# A nanobody against a HigA2-like helix-turn-helix domain

A leucine sits in the middle of this binding site, on a helix of a HigA2-like helix-turn-helix domain-containing protein. Side chains from the starting nanobody's CDR1 and CDR2 loops converge on it, with positively charged target residues on either side. Every structure here is a model, and every gain, loss or tie is a computational estimate rather than a measurement.

Target sequence: MKKKIEYTESCGNVFADLGVDAPDEMLAKSRLALEVLKIIKNRKLTQAQAAKILDTDQSQISILKTGDCLQRFTFDRLLSWLTKLDRDVTLTVRHKPRNHESGLLEVSV

Starting nanobody: QVQLQESGGGLVQAGGSLRLSCAASGSIAGAKYRGWYRQAPGKQREFVAISSDGVSLYAGSVKGRFTISRDNAKNTVYLQMNSLEPEDTAVYYCNVLLNGRDYWGQGTQVTVSA

Predicted starting complex, target first:
Amino acid sequence: MKKKIEYTESCGNVFADLGVDAPDEMLAKSRLALEVLKIIKNRKLTQAQAAKILDTDQSQISILKTGDCLQRFTFDRLLSWLTKLDRDVTLTVRHKPRNHESGLLEVSV
Amino acid sequence: QVQLQESGGGLVQAGGSLRLSCAASGSIAGAKYRGWYRQAPGKQREFVAISSDGVSLYAGSVKGRFTISRDNAKNTVYLQMNSLEPEDTAVYYCNVLLNGRDYWGQGTQVTVSA
Repeated sequence: MKKKIEYTESCGNVFADLGVDAPDEMLAKSRLALEVLKIIKNRKLTQAQAAKILDTDQSQISILKTGDCLQRFTFDRLLSWLTKLDRDVTLTVRHKPRNHESGLLEVSV
Repeated sequence: QVQLQESGGGLVQAGGSLRLSCAASGSIAGAKYRGWYRQAPGKQREFVAISSDGVSLYAGSVKGRFTISRDNAKNTVYLQMNSLEPEDTAVYYCNVLLNGRDYWGQGTQVTVSA
């Protein structure tokens, strides 16, 4: 049996742990993309039906299902798609707390 | 604090299948995001799969071949790997996001021979 070595918690952003560029954006986009996919699945839409609702083509729905969407899709595309799927999107900007080095970009769904 | 332990790795011939398991020491039913990542020798750790609420994103290189799943009763996350290729050789790590914190396992080696 392999000896276990405990690995503890990290900073709460998996993309930062991976060392990718703009990890806050990557995390935020992944959360938006997963929400779009969740709505498509829950409404039992085919790729063709989803493409029609989103005013796009089926190849874009295929890209959405891969990690490629995190680099290829903009925030406004993902936000627009959520509104076409009957979600209200509210953006709130708050003053950065004094103890933060820089402002935080976060998506909470 | 949750501890994660991967298992199920090993040596397999190209075209073969493996199922990785990631057992948690406590409940992960409240973890909204779960994922698998891998690190090949000499490379940075890379995204393989992320799952939330029954939907998943996969790296393009594994789409159609790998499936992430979970069993909440067993506090376990799985990665079913089919049609394995030598390029899939790596240490595979699971990750869960629970209460705003990422937890990583120690990894399990997968080696795919030609």

Numbering runs sequentially along each chain and follows no antibody scheme. That leucine is the target's Leu34, covered by the binder's Tyr33, Val55 and Leu57. CDR2 also reaches the target's Lys38, Lys41 and Gly67, while the framework and CDR3 meet a second patch around target Val14 and Leu18. Each mutant is built on the running best and compared with it.

## CDR2 and the target's lysines

The complex between the target and the G54D/G100T mutant is predicted to hold about as tightly as the starting one. In CDR2, Asp54 keeps glycine's backbone hydrogen bond to target Lys41 and adds some packing against it. In CDR3, Thr100 only grazes target Gly12, as the glycine did. An acid beside a lysine looks attractive, but no salt bridge appears, and the starting design remains the running best.

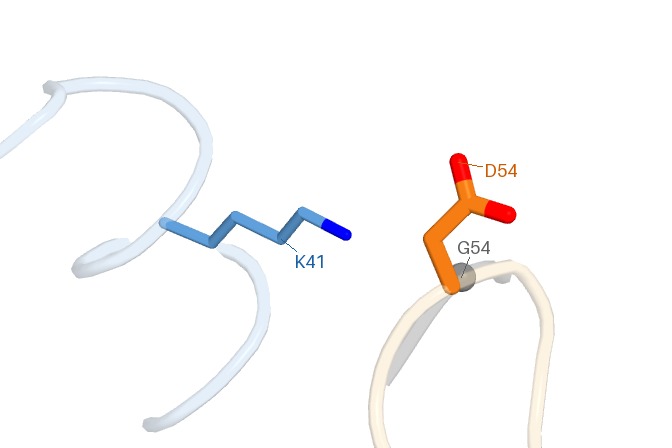
G54D beside target Lys41, with the old side chain in gray, the new one in orange and target residues in blue. The close-ups each come from a single predicted structure, whose polar contacts are dashed; the description keeps to bonds found in a majority of the models.

In terms of predicted binding, I50L/Y58N makes the binder superior to the running best. Binder position 50 trades Ile's contact with target Phe15 for Leu's contact with the central Leu34. Asn58 keeps the backbone-to-backbone hydrogen bond with target Gly67 and adds one with Lys65, although the binder's Lys63 lets go of target Ser62 and Thr66. Better hydrophobic cover and fuller backbone pairing could each explain the gain. Both replacements carry forward.

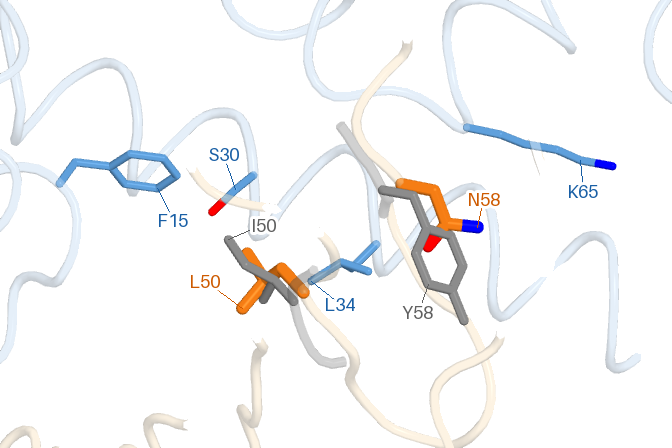
I50L and Y58N, with target Phe15, Ser30, Leu34 and Lys65.

Put simply, D53N/G54P is expected to make this binder stick far less tightly. Asn53 lacks the charge that gave Asp53 its salt bridge with target Lys38. Pro54 packs on target Lys41 but loses the backbone hydrogen bond. The whole nanobody shifts, pulling framework Tyr37 and Arg45 off the Val14/Leu18 patch. The lost charge and the stiffened turn are both plausible causes.

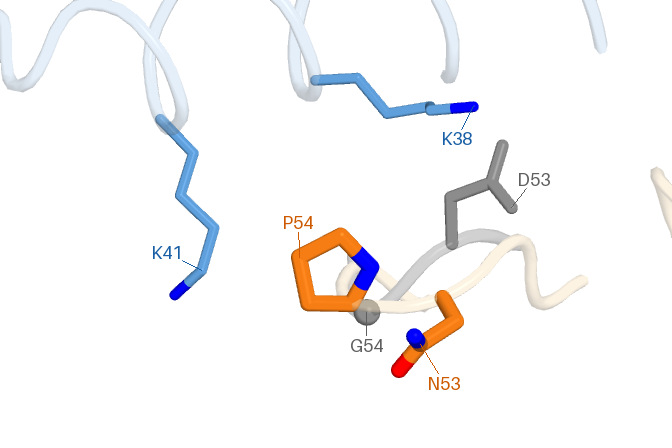
D53N and G54P, with target Lys38 and Lys41.

## CDR3 and the flanks of CDR2

For S56T/R101I/D102A, the computed effect on binding is neutral. Thr56, like serine, only skims the target. In CDR3, Ile101 packs on target Glu9, where Arg101 had little contact. Ala102 gives up Asp102's hydrogen bonds to the backbone of target Asn13 and Val14, but escapes the like charge of Asp17 and pairs with the backbone of Ser10. The binder's Asn58 also loses its bond to target Lys65. Gains and losses seem to cancel, and nothing is kept.

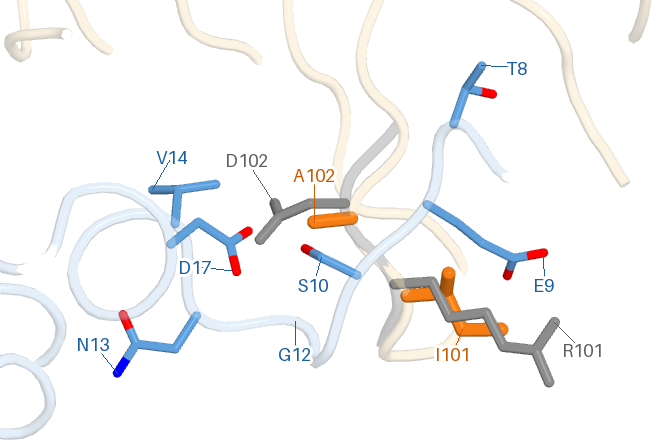
R101I and D102A, with target residues including Glu9, Ser10, Asn13, Val14 and Asp17.

The prediction is that N58D/L97I weakens binding. Asp58 preserves the backbone pairing with target Lys65 and Gly67, so the visible damage is in CDR3. Ile97 leaves target Gly12 and merely brushes Arg31, while the binder's Asp102 loses its bond to Asn13 and its packing on Val14. A beta-branched residue may seat this loop differently, though the new charge at 58 could also contribute.

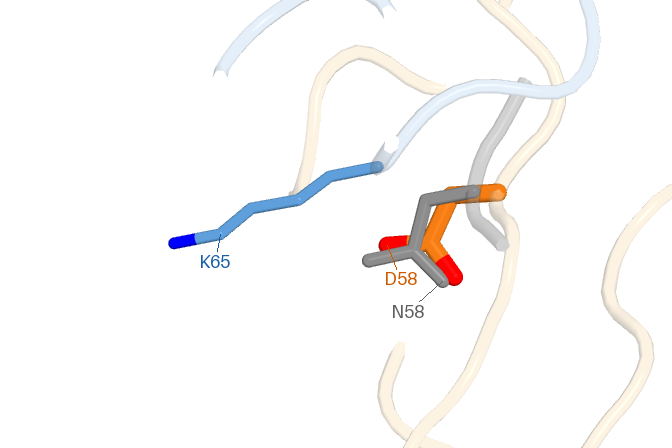
N58D next to target Lys65.

With S52F/A59D/R101K, the modelled complex is far weaker than the running best. No reliable binding pose emerges, so there are no new contacts to read. The binder's Ser52 lay just beside target Leu34, Ala59 beside Gly67, and Arg101 at the fringe near Ser10 and Gly12. Light contact need not mean spare room: a phenyl ring at 52 may crowd the helix, and Asp59 brings a charge close to the target's backbone.

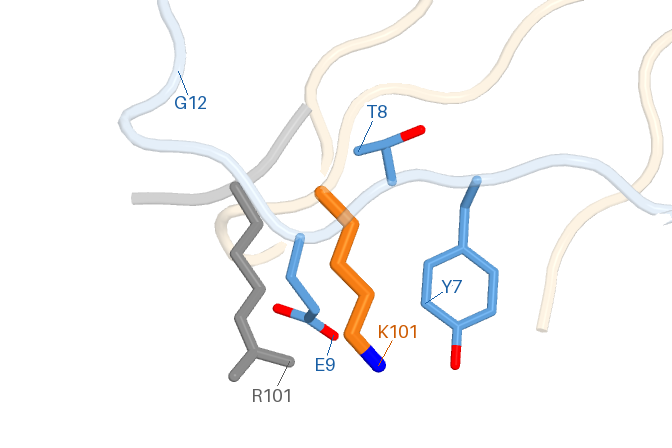
R101K, with target Tyr7, Thr8, Glu9 and Gly12.

## The face around target Leu34

V55T/N58Y/R101V presumably leaves the binder far inferior to the running best, with the model unable to place it confidently. The binder's Val55 packed against target Leu34, Leu37, Lys38 and Lys41. Threonine has the same shape but puts a hydroxyl among those leucines and the lysines' hydrocarbon stems, which is probably costly. Tyr58 restores a residue from before the earlier gain, and position 101 had little contact to lose.

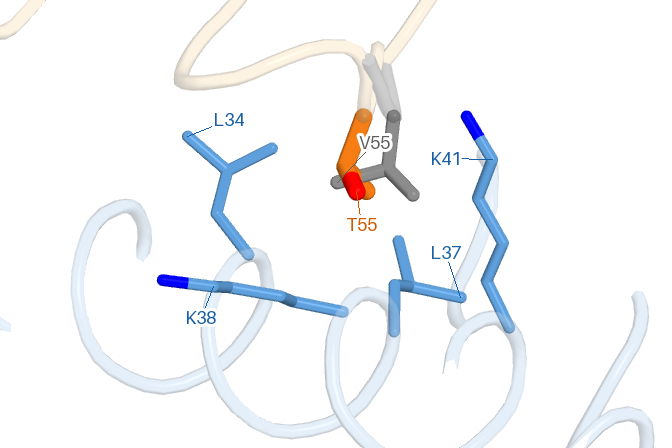
V55T, with target Leu34, Leu37, Lys38 and Lys41.

Y33D/L57F is predicted to make the binder stick much less tightly, and it yields no trustworthy pose. In CDR1, Tyr33 lay across target Arg31 and Leu34. Aspartate might complement the arginine, but it cannot cover the leucine as a ring does. In CDR2, Leu57 nestled among target Ser30, Ala33, Leu34 and Lys65, where phenylalanine may be too broad.

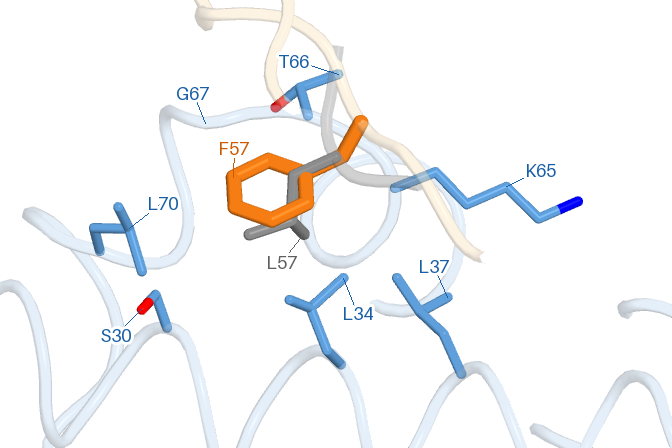
L57F among target residues including Ser30, Leu34, Leu37 and Lys65.

The computed effect of Y33R/V55I is strongly unfavorable for binding. Again the docking is too uncertain to interpret. Arg33 would put a positive charge where the binder's tyrosine rested on target Arg31. Ile55 stays hydrophobic but adds a carbon to a spot that valine may already fill.

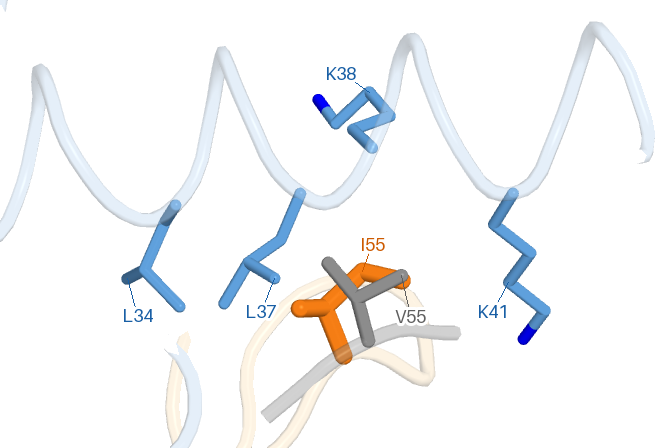
V55I, with target Leu34, Leu37, Lys38 and Lys41.

My reading of the prediction is that Y33R/L97I/R101K greatly weakens binding. The mutant finds no convincing pose. It removes the binder's ring from target Arg31 and Leu34, alters the residue that rested on Gly12, and swaps one peripheral positive charge for another. Acidic and basic replacements at 33 have now both accompanied large losses, which suggests the ring matters, although neither was tried alone.

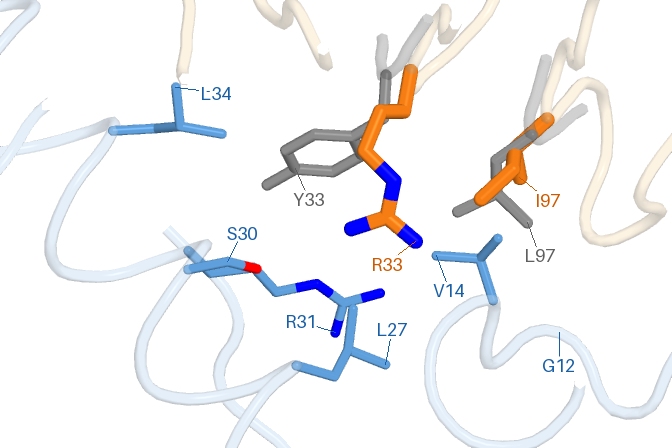
Y33R and L97I, with target Gly12, Val14, Leu27, Ser30, Arg31 and Leu34.

## Position 58 and the surrounding loops

The complex with the K32E/N58Y mutant is predicted to be much less tight than the running best, and its geometry is left unresolved. The binder's Lys32 sits near target Lys38, so reversing its charge looks sensible on paper. However, Glu32 could also repel the binder's own Asp53, which already pairs with that lysine. The return to tyrosine at 58, where asparagine paired with target Lys65 and Gly67, is another candidate.

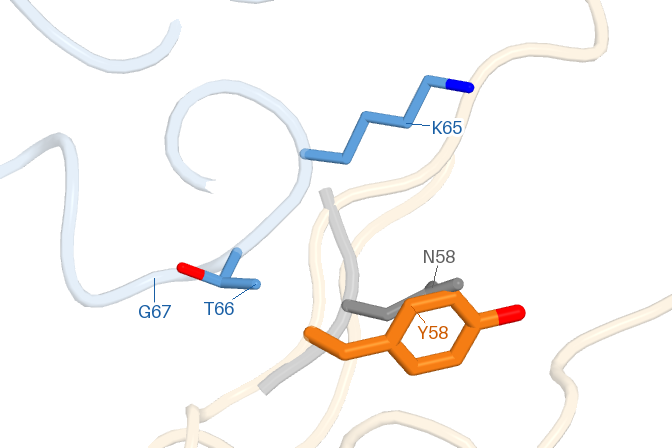
N58Y, with target Lys65, Thr66 and Gly67.

For predicted binding, R34Y/N58V/Y103R makes the binder superior to the running best. Val58 keeps the backbone pairing with target Lys65 and Gly67, and the binder's Lys63 regains its hydrogen bond to the Ser62 backbone and its packing on Thr66. Valine favors an extended backbone and may steady this stretch. Binder positions 34 and 103 have no consistent target contact before or after, so any contribution from them is presumably indirect. All three replacements carry forward.

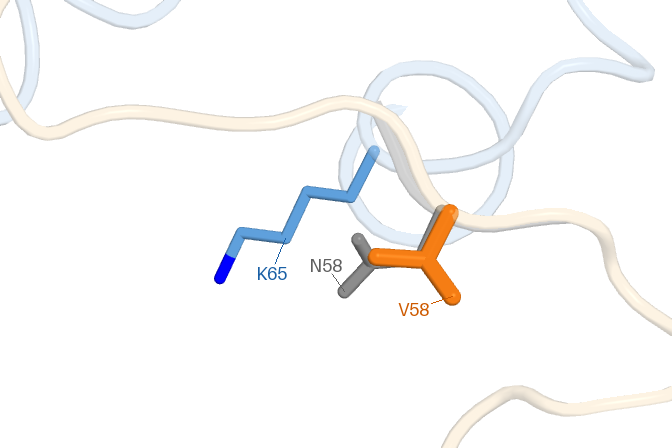
N58V next to target Lys65.

Put simply, S52W/L57F/R101H is expected to loosen the binder's grip greatly. No dependable pose is found. Tryptophan replaces the small serine beside target Leu34, and phenylalanine replaces the leucine packed on that same residue, so overcrowding is a reasonable inference. The binder's Arg101 had no lasting contact to give up.

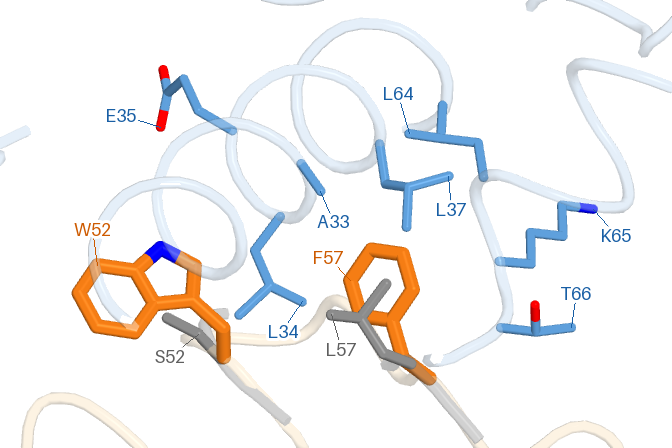
S52W and L57F, with the mutant laid onto the earlier design's pose near target residues including Ala33, Leu34, Leu37 and Lys65.

For K32E/V58Y/N99R, the modelled effect is strongly unfavorable. The nanobody settles in a different position. Tyr58 loses the backbone pairing and only skims target Thr66 and Gly67, Glu32 grazes target Val109, and Arg99 stays clear of the target, as Asn99 did. The binder's Tyr33 picks up target Glu35 and Val109, while Tyr37 and Arg45 leave the Val14/Leu18 patch. Glu32 and Tyr58 again appear together, so their effects cannot be separated.

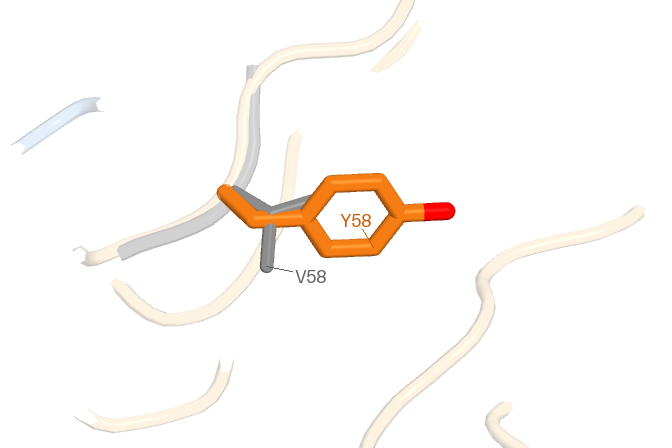
V58Y, with the old binder laid onto the new pose and no target residue close enough to draw.

## Side-chain size along CDR2

The model's verdict is that S52L/R101L weakens binding sharply, leaving no credible pose. The binder's Arg101 was not engaging the target, and isoleucine there was part of a neutral mutant, so suspicion falls on position 52 beside target Leu34. Phenylalanine, tryptophan and leucine there all accompany large losses, consistent with a space that suits only a small residue.

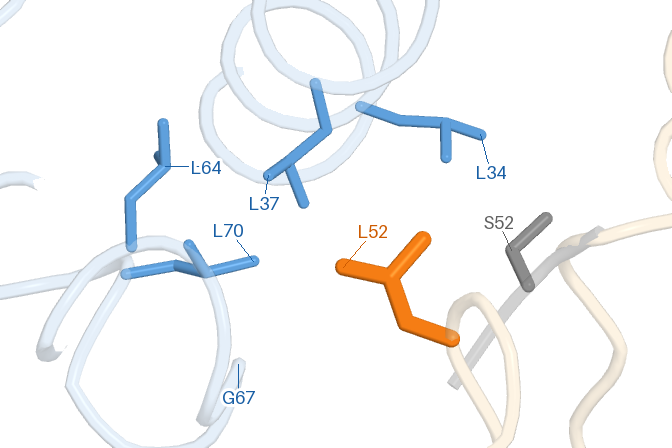
S52L, with target Leu34, Leu37, Leu64, Gly67 and Leu70.

The complex with K32W/L57V/V58L is computed to be far weaker than the running best, with no well-defined arrangement. Trp32 removes the like charge near target Lys38 but adds considerable bulk. Val57 may be too short to reach target Ser30, Ala33 and Leu34 as leucine did, and Leu58 changes the residue that pairs with the target's backbone. With phenylalanine also appearing only in poorer mutants, position 57 seems sensitive to shape.

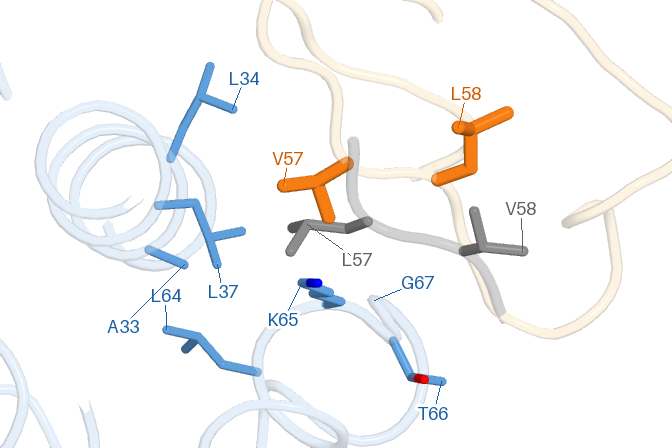
L57V and V58L among target residues including Ala33, Leu34, Lys65 and Gly67.

In predicted binding, L50Y/S56D/V58P leaves the binder inferior to the running best. Tyr50 extends leucine's contact with target Leu34 to Leu27 and Ser30, while Asp56 stays as loosely engaged as serine. Pro58, which has no backbone NH to donate, keeps the bond with target Gly67 but loses the one with Lys65. The binder's Val55 slips off Lys41, and Leu57 trades Ala33 and Lys65 for Gly67 and Leu70. The extra packing apparently does not offset these disturbances.

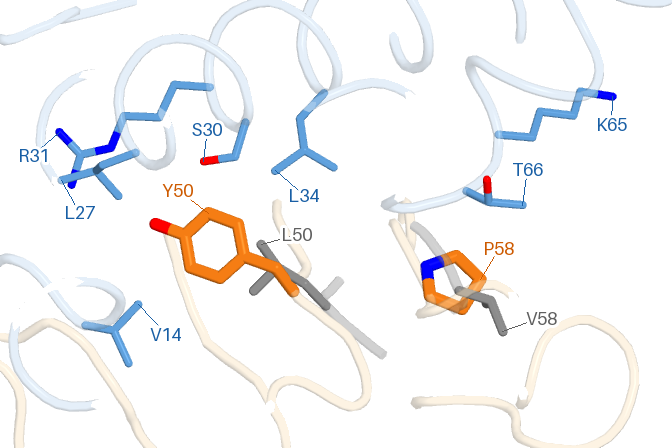
L50Y and V58P, with target residues including Leu27, Ser30, Leu34, Lys65 and Thr66.

## What this target wants

The best design overall differs from the start by R34Y/I50L/Y58V/Y103R. It is predicted to bind far better than the starting nanobody, with moderate confidence in the modelled interface.

Final nanobody: QVQLQESGGGLVQAGGSLRLSCAASGSIAGAKYYGWYRQAPGKQREFVALSSDGVSLVAGSVKGRFTISRDNAKNTVYLQMNSLEPEDTAVYYCNVLLNGRDRWGQGTQVTVSA

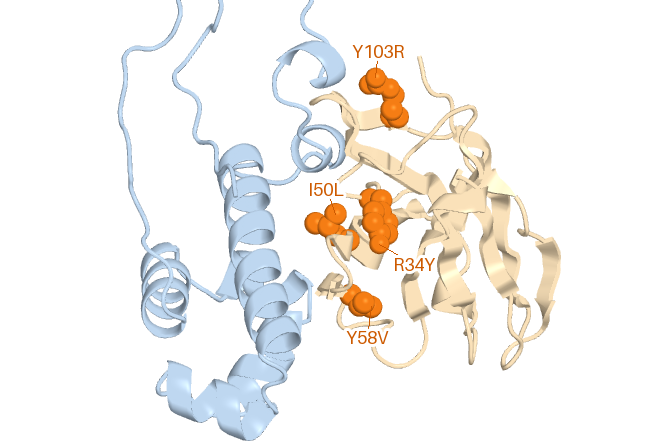
The final complex, with the target in pale blue, the binder in pale orange and side chains that differ from the start as orange spheres.

The predictions favor close-fitting hydrophobic cover on the helix around target Leu34: the binder's Tyr33, Leu50, Val55 and Leu57, with a small serine at 52. At the charged end of that helix, they favor Asp53 against target Lys38 and a backbone hydrogen bond from position 54 to Lys41. Position 58 pairs with target Lys65 and Gly67 through its backbone, and the improved designs carry a compact asparagine or valine there.

On the second patch, the favored pose keeps the binder's Tyr37, Arg45 and Trp104 against target Val14, Asp17 and Leu18. Binder Asp102 bonds to the target backbone nearby, though that contact appears exchangeable.

The predictions disfavor bulk at binder position 52, a charge at 33, a change of shape or polarity at 55 or 57, and proline at 54 or 58. Mutants that replace Lys32 or restore Tyr58 also fare poorly. Because every replacement came with others, these are patterns across mutants, and none is an isolated effect.